# Reshaping a nanobody against an iron chaperone

The target is an iron chaperone from the Terrabacteria group, possibly one domain of a longer protein. Iron chaperones help deliver iron to the proteins that need it.

Target sequence: MAFYSEFLDQLDNQEHRMVLEKVLDWVSETYPQLGGKIAWKQPMFTDHGTFIIGFSVAKNNFAFTPESVTISKFETQIEKTGYTHTPNIVRVPFDAKIDYELIGKMIEFNIEDKKDYSNFFRK

The binder is a nanobody, a single antibody domain that reaches its target mainly through three loops, CDR1, CDR2 and CDR3.

Starting nanobody: EVKLVESGGGLVQPGGSLRLSCAASGSISDFFIIGWYRQTPGKQRDLVADIYFDGTINYGDSVKGRFTISRDNTKNTVYLQMNSLKPEDTAVYYCYGVDSGLTDYWGQGTQVTVSS

This is the structural model for those sequences.
């Protein structure tokens, strides 16, 4: 099935699993050009061998990283959602409204900004 | 639970050098990212340098060529060698890490003051 199926199967909370599955499915369906793999214990979406966005899960939130440059670029928009963020991480409470438009803009920015990159992460 | 503890800060004259250490209580080989940020009063924390799990290293523009980050996985320690220090490098320096579960950790900070 999806490359993240085993990652989702490890989640104990079924409601949290459903929320995160919906997000990962949305990314996969909206951006079918992205590759996918499990690396460093997290589902990662890639484009031509470069990292685009990775996901993880905690007790009351899921987290994603689009790299620090992208968090910086979208800092104001992230703050308007009420999500918390650190230099490399955005945390989305499982009971919050999911801002797919914002996540999509971060993905689209990374796809374009990294289209000529040959390294997995920005240097 | 991982704990990050900085050391090596202090007062130094312009043009001088300092070496900061960040000791981790757990294995730094489990870190997705580990490195250093700094903060002056009233400003956001700025990237100084970090190392990704694949060995990719980044430096902030203002420190390139003067600072060097390194790690010793056997000692669970990350180092920041700071050369050619300037008054603008005066800040609290924080060790920062992100584990494989995308949980991040901050150290308590160590003060570096560059002044004549």
């Amino acid at each position: 099935m999806a490359f993240y199926s085993e990652f989702l199967d490890q989640l104990d909370n079924q409601e949290h699993r459903m929320v995160l599955e919906k997000v990962l499915d949305w990314v996969s369906e909206t951006y079918p050009q992205l590759g996918g793999k499990i690396a460093w214990k997290q589902p990662m979406f890639t484009d031509h061998g470069t990292f685009i966005i990775g996901f993880s899960v905690a007790k009351n939130n899921f987290a994603f990283t689009p790299e620090s440059v992208t968090i910086s670029k979208f800092e104001t928009q992230i703050e308007k959602t009420g999500y918390t963020h650190t230099p490399n991480i955005v945390r989305v409470p499982f009971d919050a409204k999911i801002d797919y438009e914002l996540i999509g803009k971060m993905i689209e920015f990374n796809i374009e900004d990294k289209k000529d990159y040959s390294n997995f992460f920005r240097k | 639970e991982v704990k990050l503890v900085e050391s090596g800060g202090g007062l130094v004259q312009p043009g001088g050098s300092l070496r900061l250490s960040c000791a981790a209580s757990g294995s730094i080989s489990d870190f997705f990212i580990i490195g250093w940020y700094r903060q002056t009063p009233g400003k956001q924390r700025d990237l100084v340098a970090d190392i990704y799990f694949d060995g990719t290293i980044n430096y902030g523009d203002s420190v390139k060529g003067r600072f060097t980050i390194s790690r010793d996985n056997t000692k669970n320690t990350v180092y920041l060698q700071m050369n050619s220090l300037k008054p603008e490098d005066t800040a609290v320096y924080y060790c920062y890490g992100v584990d494989s579960g995308l949980t991040d950790y901050w150290g308590q900070g160590t003060q570096v003051t560059v002044s004549s």

Residues are numbered sequentially along each chain, not by an antibody scheme. The site is a patch of target strands that includes Gln42, Phe55, Ser56, Ile89 and Arg91, bordered by loop residues Trp40, Pro87 and Asn88 and by the chain's last residues, Phe120 to Lys123. It is greasy in the middle, with basic groups at Arg91, Arg122 and Lys123.

Each trial edits the best design so far, called the reference, which at first is the starting nanobody. Every structure and every ranking here is calculated, not measured, and only experiments could confirm the binding effects.

## The middle of CDR3

What happens when the binder's central CDR3 leucine becomes a tyrosine, L102Y? Predicted affinity is about unchanged, so the reference stays as it was. Leu102 lies against target residues Gln42, Phe55, Ser56, Ala63, Phe64, Thr65 and Ile89. Tyr102 keeps all of these, adds Gly54, and its backbone hydrogen-bonds to Arg91. Tyrosine is large and partly greasy, which probably lets it cover the same surface as leucine.

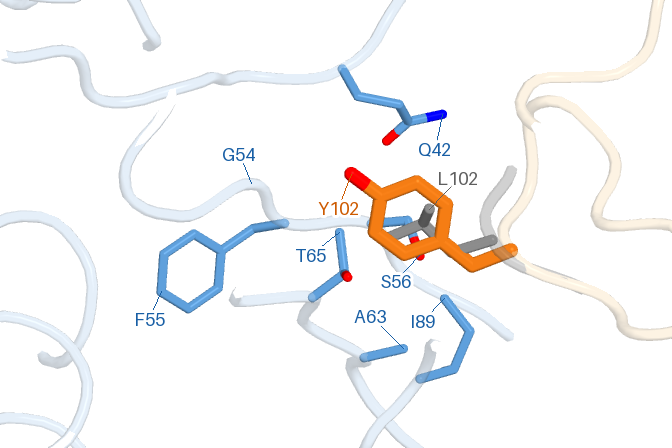
Close-up of L102Y, with the old side chain in gray, the new one in orange and target residues including Gln42, Phe55, Ser56 and Ile89 in blue. Throughout, dashed lines are the polar contacts of just the one model drawn; only those that persist from model to model count as bonds in the text.

Can a small polar residue stand in for the valine a few positions earlier, V98S? This variant ranks far worse, and the reference is kept. Val98 rests against the target's Ile89, one greasy side chain on another. With Ser98, the model no longer places the loop reliably. Serine is smaller and more polar, so it probably makes a poor partner for isoleucine.

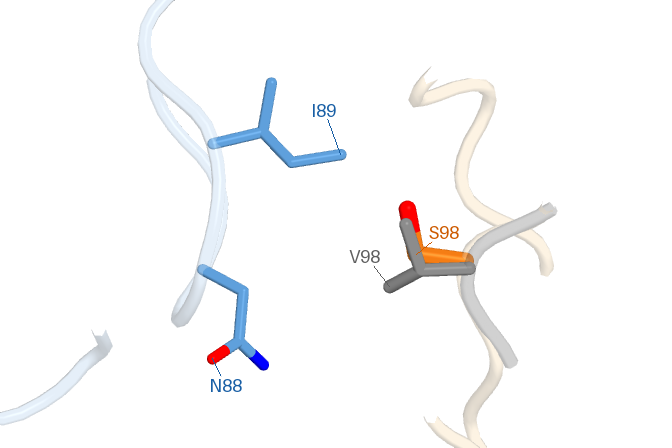
Close-up of V98S beside the target's Asn88 and Ile89.

## CDR2 over the end of the target chain

In CDR2, does it matter if a threonine is exchanged for asparagine, T56N? The edit is predicted to be very harmful, and it is not carried forward. Thr56 sits against Lys123, the target's last residue, and no dependable placement is predicted for Asn56. Asparagine lacks threonine's methyl group, which may weaken the packing, though one lost contact hardly explains so large a drop.

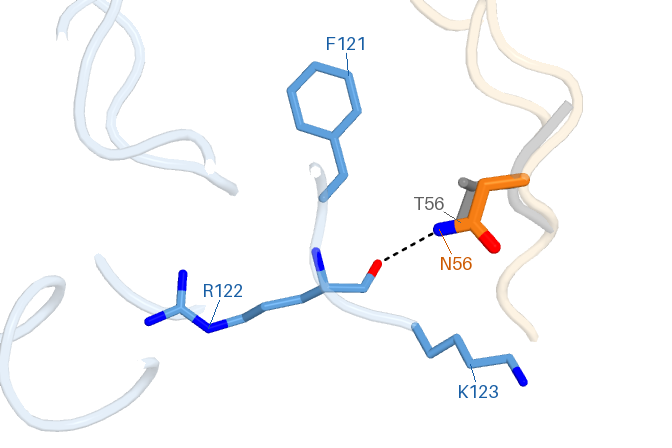
Close-up of T56N near the target's Phe121, Arg122 and Lys123.

What if a charged residue facing a phenylalanine is made greasy, D54M? Predicted affinity is far lower, and Asp54 stays. Asp54 lies against the target's Phe121, so methionine might look like the more natural neighbor. Instead, confidence in the modelled interface disappears. The loss of aspartate's negative charge may matter, but the listed contacts show no polar partner for it.

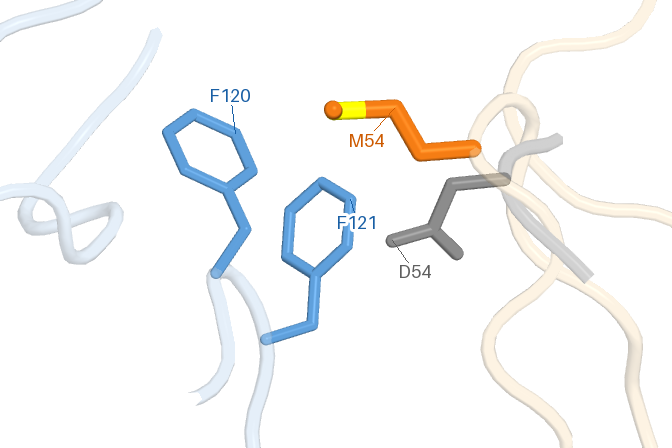
Close-up of D54M with the target's Phe120 and Phe121.

How much does the asparagine at the outer end of CDR2 contribute, if it is cut back to serine, N58S? Very little, it seems: the variant ranks about level with the reference, which remains in place. Asn58 touches the target's Lys123, and so does Ser58. Both side chains are small and polar, which would fit the neutral result.

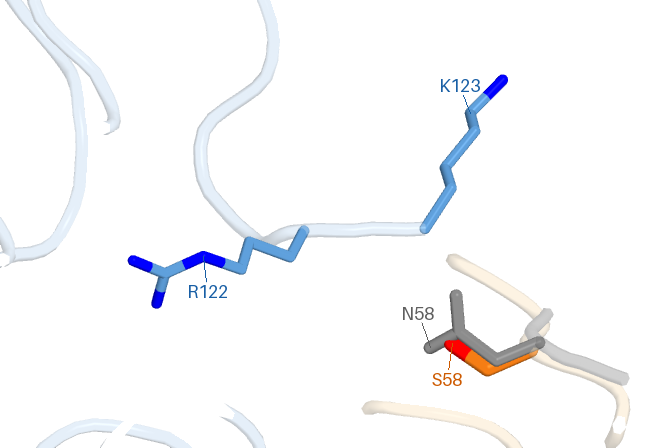
Close-up of N58S beside the target's Arg122 and Lys123.

Can leucine do the job of the tyrosine at the start of this stretch, Y52L? The predicted effect is strongly negative, and the reference keeps Tyr52. That tyrosine packs against the target's Phe121, while the leucine version yields no trustworthy binding arrangement. Leucine is shorter than tyrosine, so it may not reach Phe121 as well.

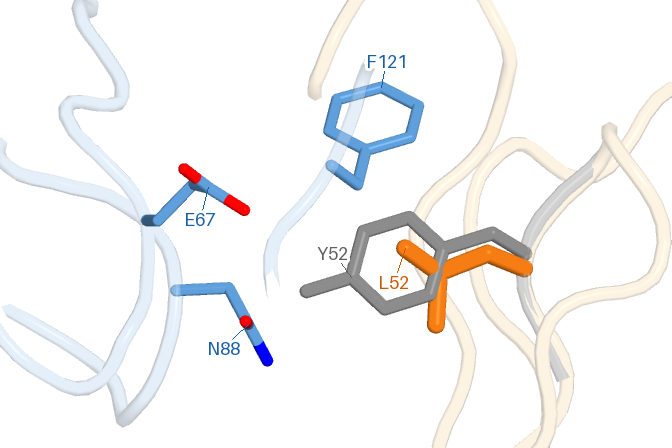
Close-up of Y52L with the target's Glu67, Asn88 and Phe121.

## CDR1 beside Trp40, and the far end of CDR3

Would a large aromatic residue in CDR1 make more of the target's Trp40, as in D30W? The variant ranks worse, and Asp30 is retained. Asp30 hydrogen-bonds to Trp40 through its backbone, not its side chain. Trp30 loses that bond and only grazes Trp40. The bulk of tryptophan may push the loop out of its earlier position.

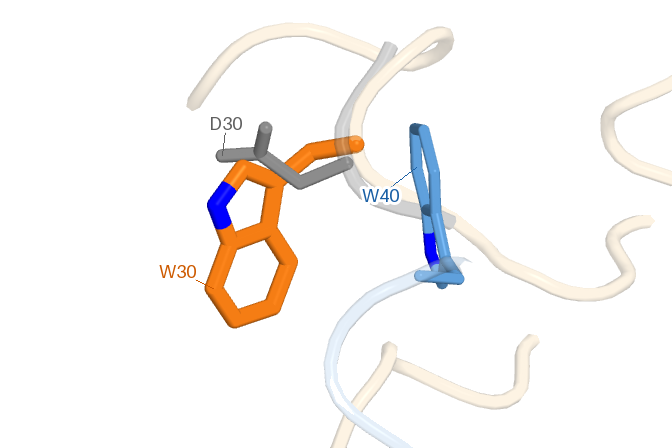
Close-up of D30W against the target's Trp40.

At the far end of CDR3, what does reversing a charge do, D104R? It is predicted to be severely harmful, and the reference does not change. Asp104 forms a salt bridge with the target's Arg91, and it also hydrogen-bonds to Thr86 and packs against it. Arg104 leaves the model without a believable interface. Two positive charges repel, so an arginine facing Arg91 is probably a mismatch.

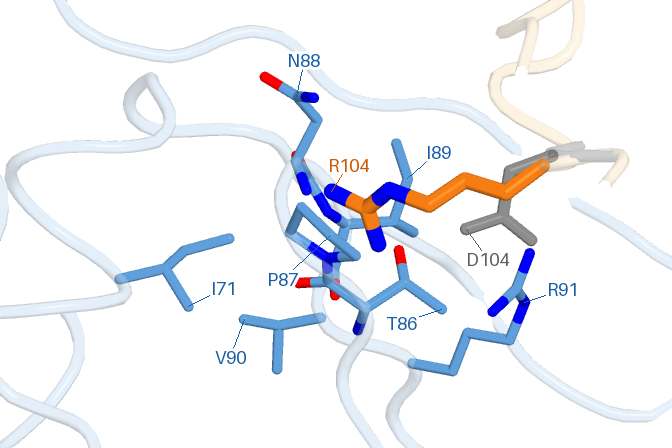
Close-up of D104R, laid onto the earlier design's pose, with target residues including Thr86, Ile89 and Arg91.

## CDR2 and CDR3 changed together

What if the CDR3 tyrosine returns alongside a lysine in CDR2, Y52K/L102Y? The pair ranks better, and both edits enter the reference. Lys52 still packs against the target's Phe121, as Tyr52 does. Tyr102 again covers the strand patch, with its backbone bonded to Arg91, and the binder's Tyr96 gains a hydrogen bond to Asn88. L102Y alone is roughly neutral, so the lysine may help, but Y52K is not isolated here and the two edits may work only as a pair.

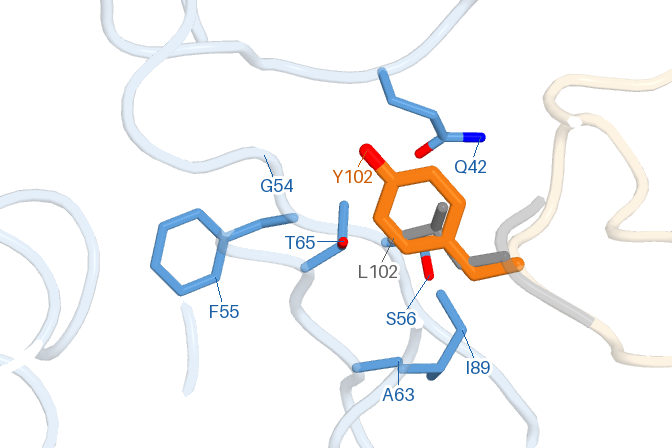
Close-up of L102Y, one of the paired edits, over target residues including Gln42, Phe55, Ser56 and Ile89.

Can two greasy contacts be trimmed at once, one in each loop, with F53V/V98N? Predicted affinity falls steeply, and neither edit is kept. In the reference, Phe53 packs against the target's Trp40, Met44 and Phe121, while Val98 sits on Ile89. Neither replacement is placed with confidence. Asn98 is a polar residue facing Ile89, much like the serine that failed there earlier, so it is a plausible cause. The share due to Val53 cannot be separated.

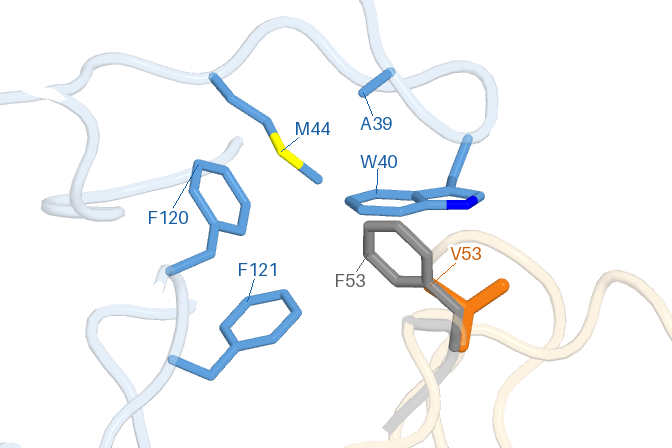
Close-up of F53V, one of the paired edits, with target residues including Trp40, Met44 and Phe121.

Now that position 102 holds tyrosine, how small can it go: is serine enough, Y102S? This edit ranks far worse, and Tyr102 stays. Ser102 hydrogen-bonds to the target's Ser56, still touches Ile89 and keeps the backbone bond to Arg91. It gives up the contacts with Gln42, Gly54, Phe55, Ala63, Phe64 and Thr65, and neighboring Gly101 loses its backbone bond to Ser56. Serine is probably too small to cover this patch.

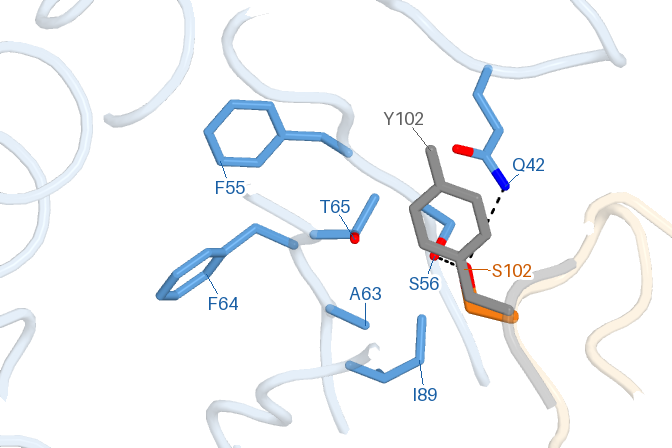
Close-up of Y102S over target residues including Gln42, Phe55, Ser56 and Ile89.

## The outer end of CDR2 and the center of CDR3

What does a negative charge do at the outer end of CDR2, N58E? The variant ranks better, and Glu58 joins the reference. The contacts do not explain why. In the reference, the side chain of Asn58 hydrogen-bonds to the backbone of the target's Arg122 and Lys123 and packs against Lys123, but Glu58 keeps only the packing. Glutamate does bring a negative charge near a basic residue, yet no salt bridge is modelled.

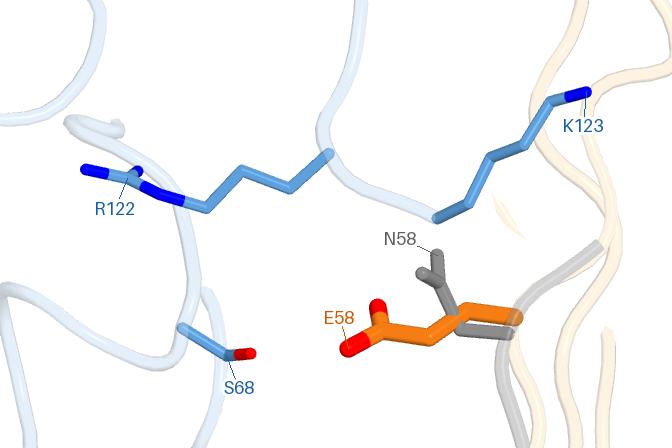
Close-up of N58E with the target's Ser68, Arg122 and Lys123.

What if tyrosine goes back into CDR2 while the CDR3 tyrosine is stripped to glycine, K52Y/Y102G? Predicted affinity is far lower, and the reference keeps Lys52 and Tyr102. Lys52 packs on the target's Phe121 and Tyr102 spans the strand patch, but the double variant has no convincing interface. Tyr52 is part of the original design, which makes Gly102 the likelier culprit, since glycine has no side chain to fill the space. The trial does not prove it.

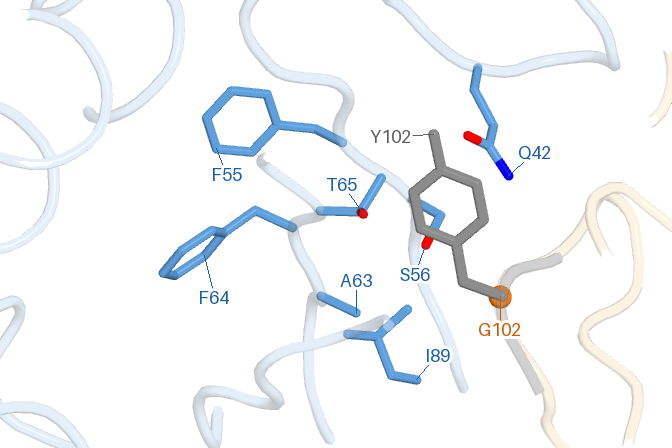
Close-up of Y102G, one of the paired edits, over target residues including Gln42, Phe55, Ser56 and Ile89.

## CDR1 and the tip of CDR2

Can Asp54 be cut down to a small neutral residue while CDR1 is adjusted nearby, S29N/D54A? The pair is predicted to be very harmful, and it is dropped. Ser29 makes only slight contact with the target's Trp40, whereas Asp54 packs against Phe121. Neither new residue is placed reliably. Suspicion falls on D54A, since D54M also fails, but S29N is not tested alone.

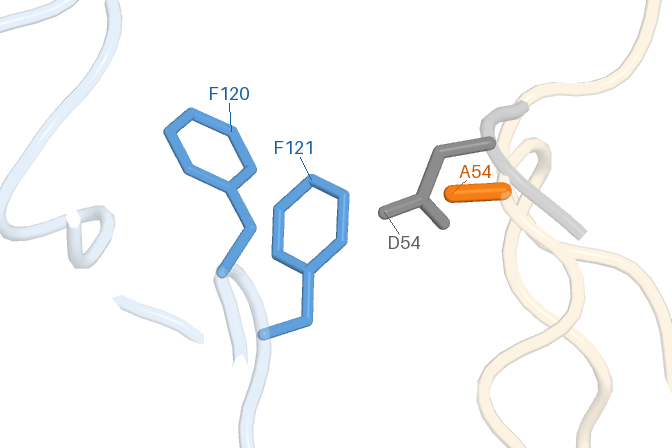
Close-up of D54A, one of the paired edits, with the target's Phe120 and Phe121.

Is leucine any more acceptable at that same CDR2 position, D54L? It ranks worse, and Asp54 is kept once more. Leu54 loses the packing on the target's Phe121 and makes only a faint contact with Phe120, while the binder's Asp104 no longer touches Ile89. Methionine and leucine, like alanine in the pair above, all lack aspartate's charge, so a charged residue may suit this spot.

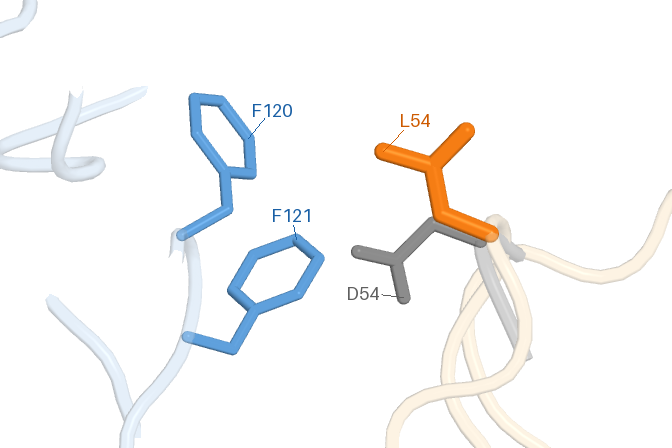
Close-up of D54L with the target's Phe120 and Phe121.

What if bulk is moved around within CDR1, F31L/I33F? This variant ranks far worse, and the reference is unchanged. Leu31 grazes the target's Trp40 just as Phe31 does. Phe33 keeps Ile33's contact with Asn88 and adds Phe121, and Ser100 gains Trp40. Against that, Phe32 loses Thr65 and Asp104 loses Ile89. A larger side chain at 33 may disturb its neighbors, but these modest shifts do not account for the size of the drop, and the edits are not separated.

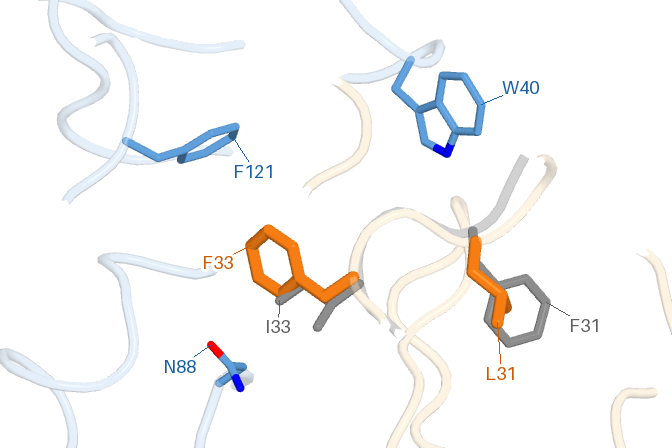
Close-up of F31L/I33F with the target's Trp40, Asn88 and Phe121.

Does the CDR2 phenylalanine need its ring, or will a smaller greasy residue do, F53I? The predicted effect is positive, and Ile53 enters the reference. Phe53 packs against the target's Trp40, Met44 and Phe121, while Ile53 touches only Trp40. Asp54 gains Trp40, but Asp30 loses its backbone bond to that residue and Tyr102 loses Phe64. Isoleucine remains greasy, which suits Trp40, but the contacts do not explain the gain.

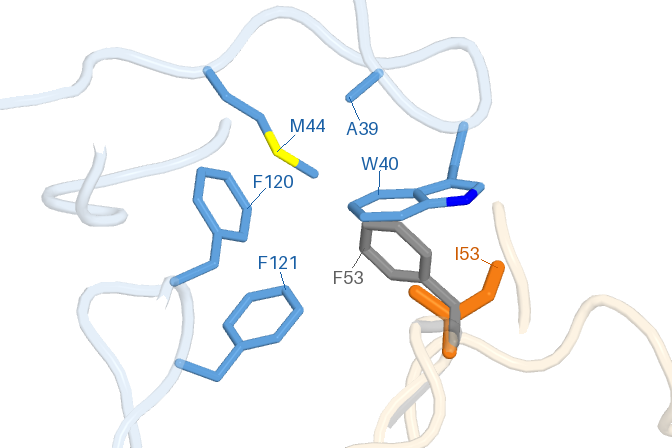
Close-up of F53I with target residues including Trp40, Met44 and Phe121.

What if the charge at the outer end of CDR2 is flipped, E58R? Predicted affinity stays about the same, so the reference keeps Glu58. Arg58 still packs against the target's Lys123 and adds a hydrogen bond to Ser68. That new bond may offset the placing of like charges close together. Either way, a negative charge does not seem essential here.

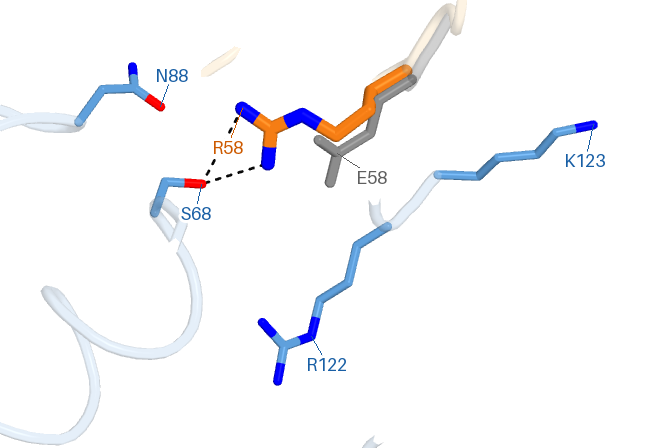
Close-up of E58R with the target's Ser68, Asn88, Arg122 and Lys123.

## The design that ranks highest

The best design overall is the reference after F53I. It carries Y52K, F53I, N58E and L102Y, and it ranks far better than the starting nanobody, with a confidently modelled interface.

Final nanobody: EVKLVESGGGLVQPGGSLRLSCAASGSISDFFIIGWYRQTPGKQRDLVADIKIDGTIEYGDSVKGRFTISRDNTKNTVYLQMNSLKPEDTAVYYCYGVDSGYTDYWGQGTQVTVSS

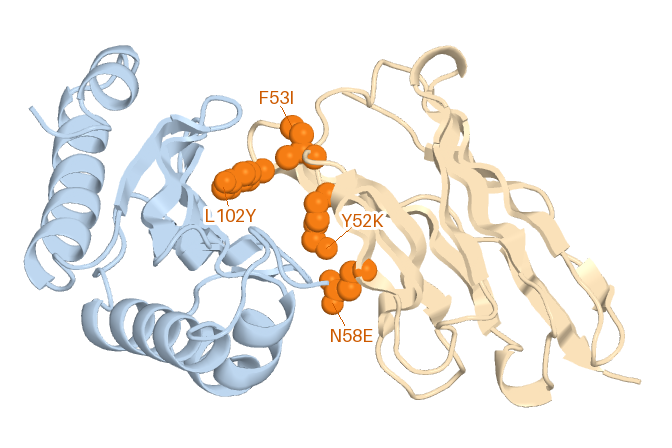
The whole final complex, with the target in pale blue, the binder in pale orange and the side chains that differ from the start as orange spheres.

## What this target wants from a binder

The predictions favor a large side chain at the center of CDR3. At position 102, leucine and tyrosine both serve over the patch around Phe55, Ser56 and Ile89, while serine fails and glycine is suspect. Position 98 favors a greasy residue against Ile89, and polar ones are best avoided. Position 104 favors aspartate, which pairs with Arg91, and a positive charge there is a poor choice.

In CDR2, position 54 favors aspartate over the greasy replacements tried, even though it faces Phe121. Position 52 seems to want a long side chain: tyrosine works, lysine appears in the better designs, and leucine does poorly. Position 53 favors isoleucine against Trp40, while the case against valine is unsettled because it is tried only in a pair. Threonine is preferred to asparagine at 56. Position 58 is forgiving, with glutamate ahead of asparagine and arginine about equal to glutamate.

In CDR1, the predictions advise against tryptophan at 30, and against combining Leu31 with Phe33. Tyr37, Tyr96 and Trp106, which line Pro87, and Gln44, which bonds to Glu75, are not varied, so their importance remains an open question.